The surface covered by the binder lay mostly across the β-strands of the target, a SnoaL-like domain-containing protein. It combined aliphatic and aromatic side chains with charged ones, most of them acidic, and ran out into the neighbouring loops.

Target sequence: MGTQENVELIRRGYEAFQAGDMDTLREMFAEDSVWHVAGNGVLSGTKQGREAVLGYFGELAARSNGTFKVTLQELIGGDNHIVGLQHNHAENGGKTLDTDAALTFQIRDGKITEGREFFDDTAKADAFWE

The starting design was a helical minibinder of 69 residues: SEEEEEDAEAAAEALEEFEEFVEEHADDEMEEFIDFIFEIIEGFESPRFLLRLIRALIRFLRRIVARRR

This is the structural model for those sequences.
């Protein structure tokens, strides 16, 4: 799969995530995919396997009462990795989270096999999700 | 092509700027991110895409540093 096809796959992934379309997301991730979330908070760490990754996405919605929103700013592709720069917004109990994040996606055979999330202020993100 | 050579030169300059910025401002958290970025950019064969990525990353990291001050 070429770079442009991989970029479009990830763009569709962002669209599915924003729509809460877990069925589409499940089809995009490899069964043994791995997802790494920066920080030392309750949601931080490595999610092993597609179901754990989708579970983490569900936690973002649950802990933000459905307000978690990603605004994609840049999506730039290489051969097997795509880098997304985005803004994350979330609300809970009168508190708000507004962070910029960098995500990397590894793609093999048209499926996401690995992802990593890096934040502009990891400590603030950790504190919000507690 | 001439355009490709120009993009490659610009990408090399951007990468040098990126490395200098990292050396001046990196902490443990930023180092992990940057180490991974250096690992994956070898797969960015297009100089134009590499240049775009590095410039976007410099802007991203500058925002991180600005927020810490």
């Amino acid at each position: 799969m070429g770079t442009q096809e991989n970029v479009e796959l990830i763009r569709r992934g962002y669209e599915a995530f924003q729509a809460g379309d877990m069925d589409t997301l499940r089809e995009m991730f490899a069964e043994d995919s791995v997802w790494h979330v920066a920080g030392n908070g309750v949601l931080s760490g490595t999610k092993q396997g597609r179901e754990a990754v989708l579970g983490y996405f569900g936690e973002l919605a649950a802990r933000s009462n459905g307000t978690f929103k990603v605004t994609l700013q840049e999506l730039i592709g290489g051969d097997n990795h795509i880098v997304g720069l985005q803004h994350n917004h979330a609300e809970n109990g009168g508190k708000t989270l507004d962070t910029d994040a960098a995500l990397t996606f590894q793609i093999r055979d048209g499926k996401i096999t690995e992802g990593r999330e890096f934040f502009d202020d990891t400590a603030k993100a950790d504190a919000f999700w507690e | 092509s001439e355009e490709e050579e120009e993009d490659a030169e610009a990408a090399a300059e951007a990468l040098e700027e990126f490395e200098e910025f990292v050396e001046e401002h990196a902490d443990d958290e930023m180092e992990e991110f940057i180490d991974f970025i250096f690992e994956i950019i070898e797969g960015f064969e297009s100089p134009r895409f590499l240049l775009r990525l590095i410039r976007a990353l410099i802007r991203f990291l500058r925002r991180i540093v600005a927020r810490r001050r």

All structures and effects on binding described here were computed by a model, and none was measured in a laboratory. Each mutant was made from the best design so far, called the parent, and compared with it. Mutations were always in the binder.

Glu31→Gln + Phe36→Glu + Phe49→Gln ranked about level with the starting design, which remained the parent. On helix 2, Phe36 had rested against target Thr104 and Arg116. Glutamate stayed against both, adding a hydrogen bond to the threonine and a salt bridge to the arginine, while binder Glu32 gained contacts with target Arg116 and Phe118. On helix 3, position 49 left target Thr3, and position 31 had no steady partner in either form. The new polar contacts brought no net predicted gain.

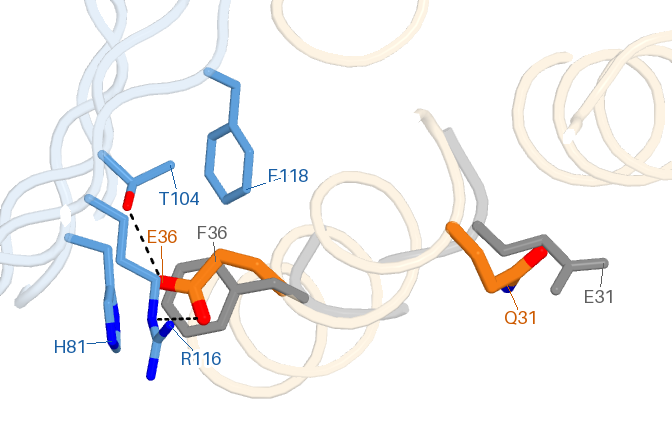
Phe36→Glu and Glu31→Gln with target Thr104, Arg116 and Phe118, showing old side chains in gray, new ones in orange and target residues in blue. Each close-up shows one of several predicted models, with close polar atoms joined by dashes; some don't hold up in repeat predictions, and the text doesn't count them.

Gly43→Asn + Phe44→Tyr + Arg52→His was expected to reduce affinity and was dropped. At the end of helix 2, position 43 lost its backbone hydrogen bond to target Asp79. In the following loop, Phe44 had covered target Ile76, Gly77 and Gly78, whereas tyrosine only grazed target Asn80. His52 lacked the arginine's salt bridge to target Glu74. Binder Phe49 moved onto the vacated patch, apparently without making up for the combined changes.

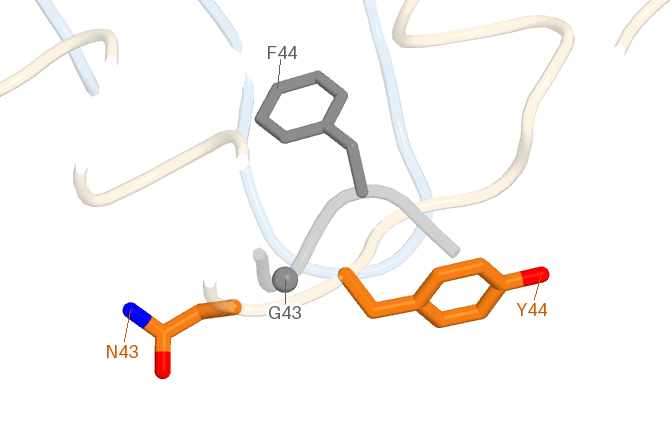
Phe44→Tyr and Gly43→Asn, with the old binder laid onto the new pose.

With Arg52→Lys + Ala56→Met + Arg67→Ala, all on helix 3, the design ranked far worse. Lys52 still lay against target Ile76 but formed no salt bridge to Glu74, and Ala67 could not replace the arginine's bridges to target Asp100 and Asp120. Methionine reached further into the target's hydrophobic patch than alanine had, while binder Leu53 lost contact with target Ile76. Lost charge pairing, crowding or both may have been responsible.

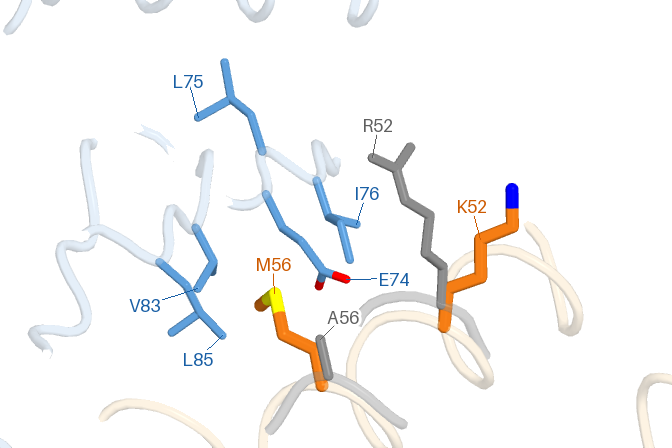
Ala56→Met and Arg52→Lys with target Glu74, Ile76, Val83 and Leu85.

The single mutation Phe49→Asp was expected to enhance affinity, and this mutant became the parent. Phenylalanine had leaned on target Thr3, whereas aspartate only brushed target Ile76 and Gly77, so the contacts did not explain the gain. Aspartate often suits the beginning of a helix, and one possibility was that it steadied helix 3.

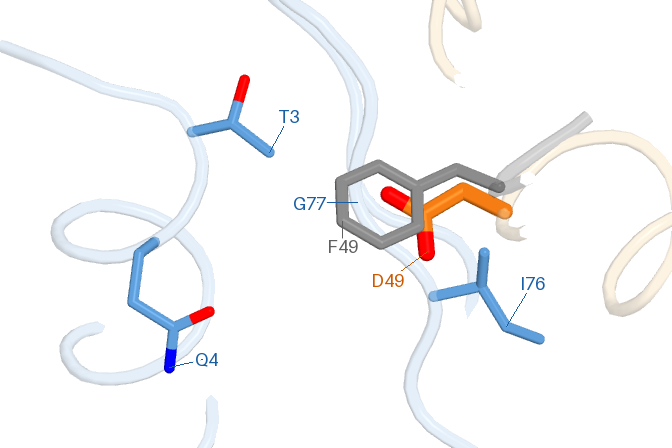
Phe49→Asp with target Thr3, Gln4, Ile76 and Gly77.

Glu6→Ala + Phe36→Glu + Phe38→Arg ranked worse than the new parent. Glu36 again formed a hydrogen bond with target Thr104 and a salt bridge with Arg116, and positions 6 and 38 had no lasting target contact before or after. Binder Ile40 gained packing, while binder Arg52 slipped off target Ile76. These contacts offered no clear cause, although replacing a phenylalanine with arginine might have disturbed the binder's own fold.

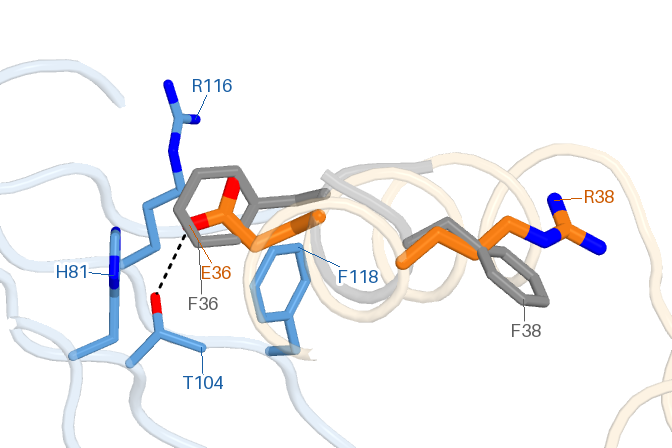
Phe36→Glu and Phe38→Arg with target Thr104, Arg116 and Phe118.

A large reduction in affinity was predicted for Glu29→Leu + Phe33→Arg + Phe36→Ser. Loop position 29 gave up its hydrogen bond to target Thr122, though binder Glu32 formed one instead. On helix 2, Phe33 had sat against target Ala102 and Phe118, and its replacement put a positive charge near target Arg116. Ser36 scarcely reached the surface. Removing both rings probably deprived this helix of much of its hydrophobic footing.

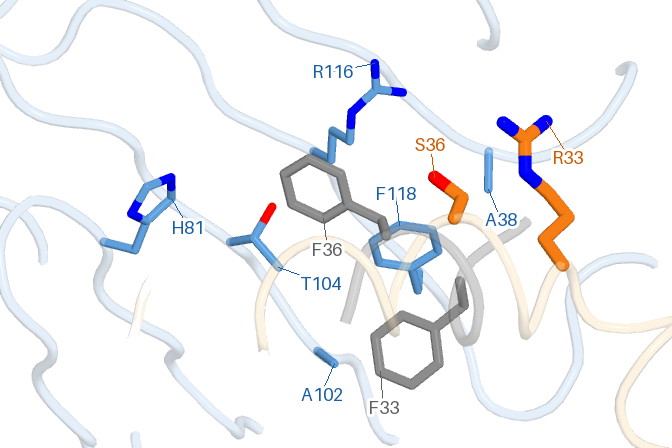
Phe36→Ser and Phe33→Arg with target Ala102, Thr104, Arg116 and Phe118.

Ala26→Arg + Met30→Asp + Arg52→Leu ranked better, and all three mutations were carried forward. Met30, in the loop before helix 2, had made no steady target contact. Aspartate settled against target Asp120 and hydrogen-bonded to target Thr122, including its backbone, a role well suited to a short carboxylate. Position 26 remained off the interface, and Leu52 let go of target Glu74 and Ile76, showing that the salt bridge there was dispensable in this setting.

The binder also shifted. Its Phe33 gained target Ala101 and Phe119, while its Glu29 and Gly43 lost their hydrogen bonds to the target. Asp30 was a plausible source of the improvement, but it was never tested alone.

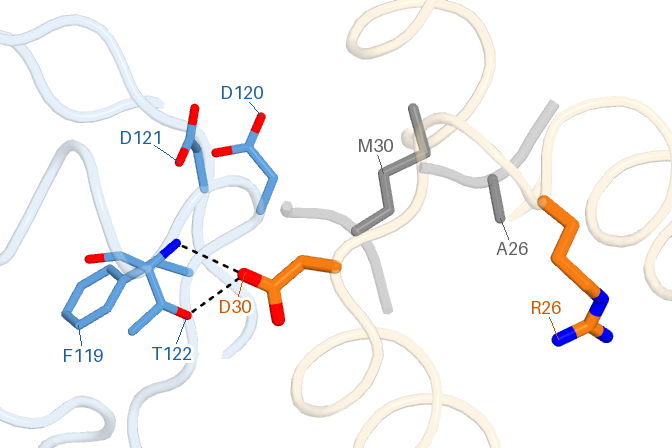
Met30→Asp and Ala26→Arg with target Asp120, Asp121 and Thr122, the old binder laid onto the new pose.

Phe33→Lys + Ala56→Asn + Arg67→Thr ranked far below this parent. The mutant could not be placed reliably on the target, so only the old contacts could be read. Phe33 had nestled among target Ala101, Ala102, Phe118, Phe119 and Asp120. Ala56 had fitted against target Glu74 and Ile76, and Arg67 had engaged target His87 and Asp100. An aromatic contact, a close fit and a salt bridge were thus all put at risk together.

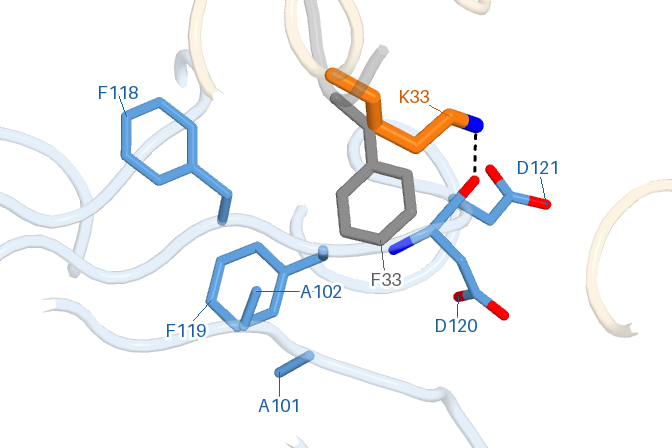
Phe33→Lys with target Ala101, Ala102, Phe118 and Phe119.

At the same positions, Phe33→Asn + Ala56→Glu + Arg67→Phe was expected to reduce affinity sharply, and again no trustworthy binding arrangement emerged. Asparagine lacked the ring's broad nonpolar face, glutamate would have approached the like-charged target Glu74, and phenylalanine could form no salt bridge with target Asp100. Any of these could have contributed.

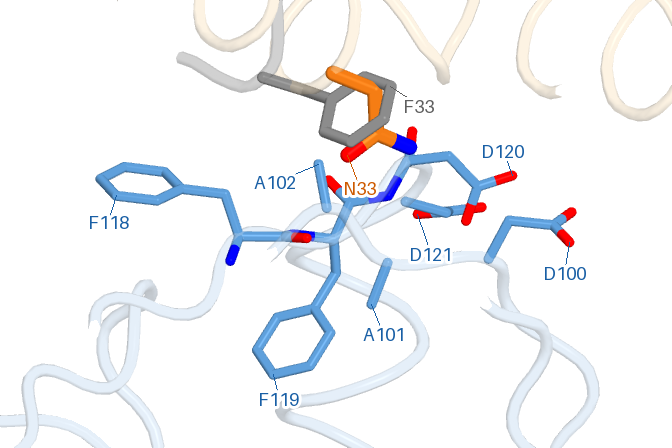
Phe33→Asn with target Ala102, Phe118 and Phe119, the mutant laid onto the parent's pose.

Glu29→Phe + Ile37→Leu + Phe38→Tyr was predicted to enhance affinity and supplied the next parent. Phe29 made a glancing contact with target Asp120, where glutamate had had no steady partner. On helix 2, Leu37 skimmed target Ala102 much as isoleucine had, and position 38 stayed off the interface. Binder Phe33 actually lost its packing against target Ala101 and Ala102. The contacts left this improvement unexplained.

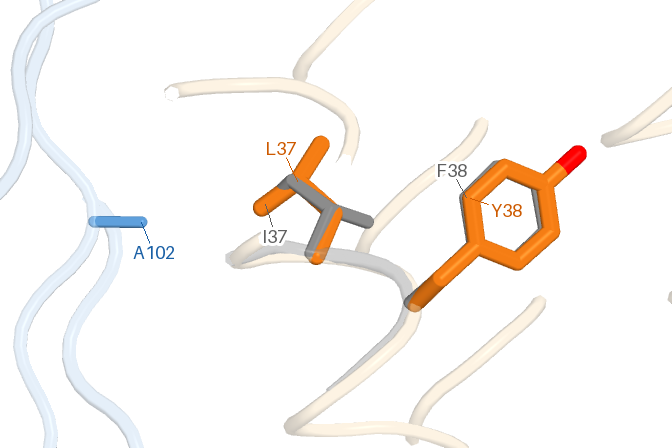
Ile37→Leu and Phe38→Tyr with target Ala102.

Arg63→Leu left the ranking essentially unchanged and was not kept. This helix 3 arginine had lain against target Gln73 and hydrogen-bonded to it, whereas leucine hardly reached it. The bond apparently added little, as often happens when water competes for surface polar groups.

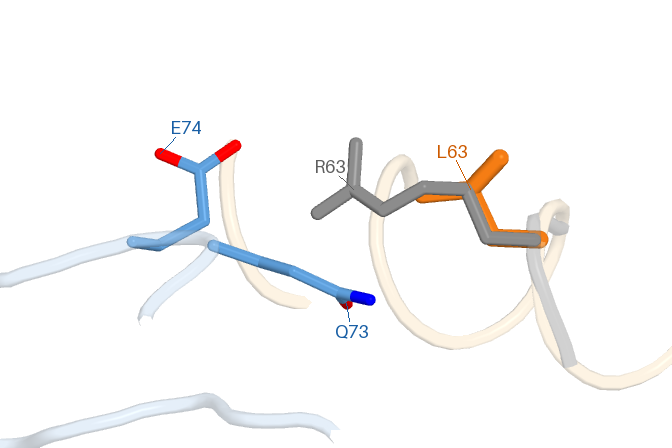
Arg63→Leu with target Gln73 and Glu74.

For Glu39→Arg + Leu53→Phe + Phe60→Trp, the ranking was far worse. Reversing the charge at position 39 on helix 2 removed a salt bridge to target Arg116. On helix 3, both larger side chains kept their partners and added others, with Phe53 reaching target Leu85 and Trp60 reaching target Gln73 and Ala102. However, binder Phe44, Leu57 and Arg63 each lost a packing contact. The extra bulk may have lifted its neighbours away, though its effect could not be separated from the charge reversal.

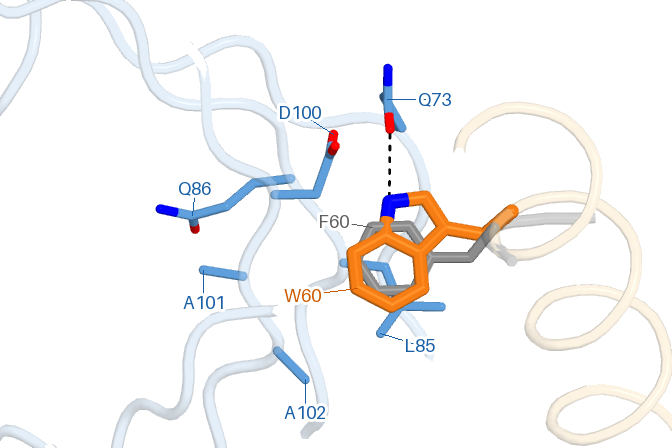
Phe60→Trp with target Gln73, Leu85, Asp100 and Ala102.

Phe36→Lys + Ala56→Phe + Phe60→Trp was expected to reduce affinity greatly, and its position on the target was uncertain. In the parent, Phe36 had spanned target Ala102, Thr104, Arg116 and Phe118, so lysine would have brought positive charge near an arginine. Ala56 already touched target Glu74 and Ile76, and Phe60 covered target Leu85, Asp100 and Ala101. Enlarging both may have kept helix 3 from lying flat.

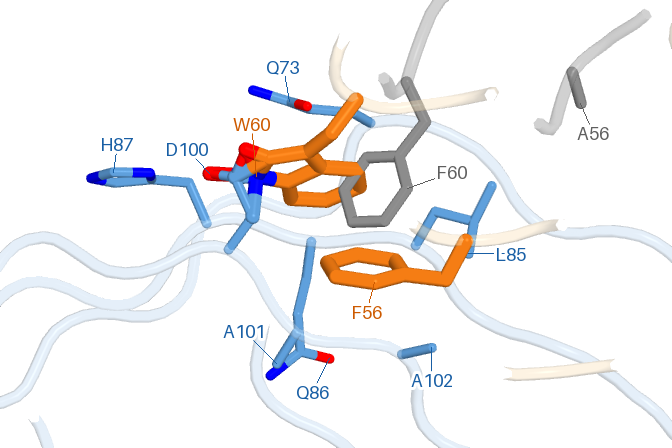
Phe60→Trp and Ala56→Phe with target Gln73, Leu85, Asp100 and Ala101.

No appreciable change in affinity was predicted for Asp7→Phe + Asp27→Glu + Glu32→Asp, and the parent stood. The two helix 1 positions had no steady hold on the target in either design. On helix 2, aspartate rested against target Phe118 as glutamate had, suggesting that this contact tolerated a shorter side chain.

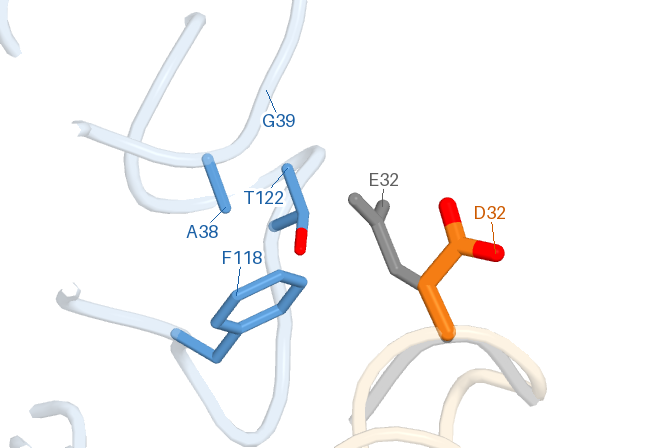
Glu32→Asp with target Ala38, Gly39, Phe118 and Thr122.

Ile40→Lys, made alone, ranked far worse. From helix 2, lysine still touched target Val83 and Thr104, but binder Phe36 and Glu39 both lost their contacts with target Arg116. A positive charge was probably costly to bury there and may have repelled the arginine. Touching the same residues did not make the two side chains equivalent.

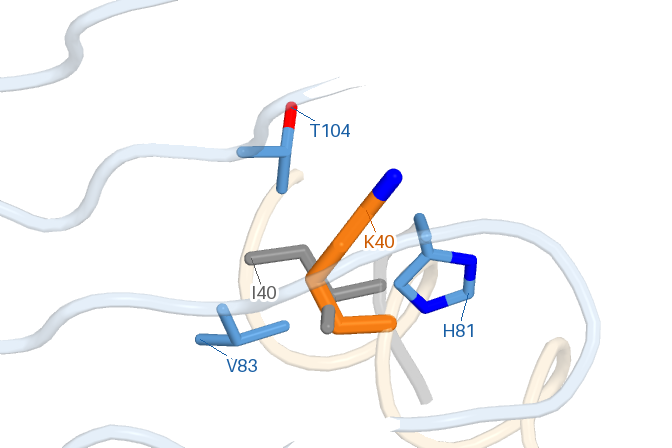
Ile40→Lys with target His81, Val83 and Thr104.

Glu2→Asp ranked about the same as the parent and was not adopted. It preserved the charge near the start of helix 1, where neither side chain made a lasting contact with the target.

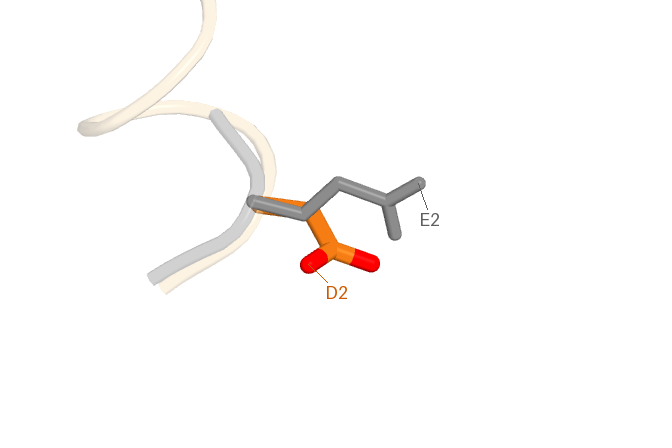
Glu2→Asp in the binder.

The best design overall was the parent established by Glu29→Phe + Ile37→Leu + Phe38→Tyr, which also carried Phe49→Asp and Ala26→Arg + Met30→Asp + Arg52→Leu. It ranked far better than the starting design, and its interface was predicted with confidence.

Its sequence was: SEEEEEDAEAAAEALEEFEEFVEEHRDDFDEEFIDFLYEIIEGFESPRDLLLLIRALIRFLRRIVARRR

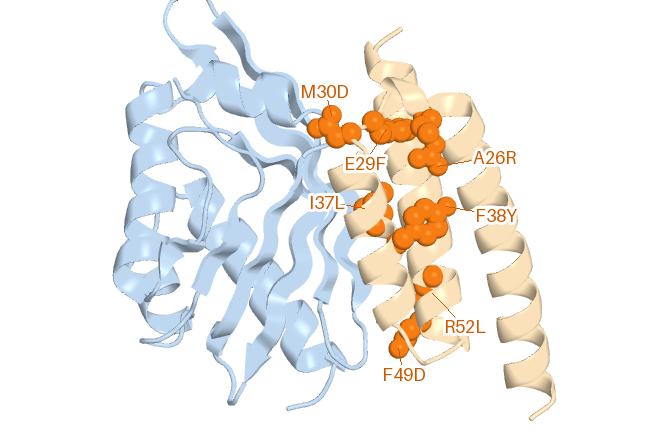
The whole final complex, with the target in pale blue, the binder in pale orange and side chains that differ from the start as orange spheres.

The predictions favored a binder that laid two hydrophobic helix faces across the target's strands. Helix 2 offered aromatic rings at positions 33 and 36 around target Phe118, and an aliphatic Ile40 over target Val83 and Thr104. Binder Phe44 and Leu53 covered target Ile76 and Val83, binder Leu57 and Phe60 covered target Leu85, and position 56 stayed small. Around this core, binder Asp30 hydrogen-bonded to target Thr122, binder Glu39 paired with target Arg116, and binder Arg59, Arg67 and Arg68 met target Glu74, Asp100 and Asp120, respectively. Binder positions 52 and 63 did not need arginine, and position 49 did better with aspartate than phenylalanine, despite ending up near the like charge of target Asp79.

The clearest change to avoid was lysine at binder position 40. Every mutant that made position 33 polar, enlarged Ala56 or Phe60, or removed Arg67 also ranked far worse, although each of those mutations came with others. Overall, the predictions preferred a closely fitting nonpolar centre with complementary polar groups at its rim, and extra bulk in that centre went unrewarded.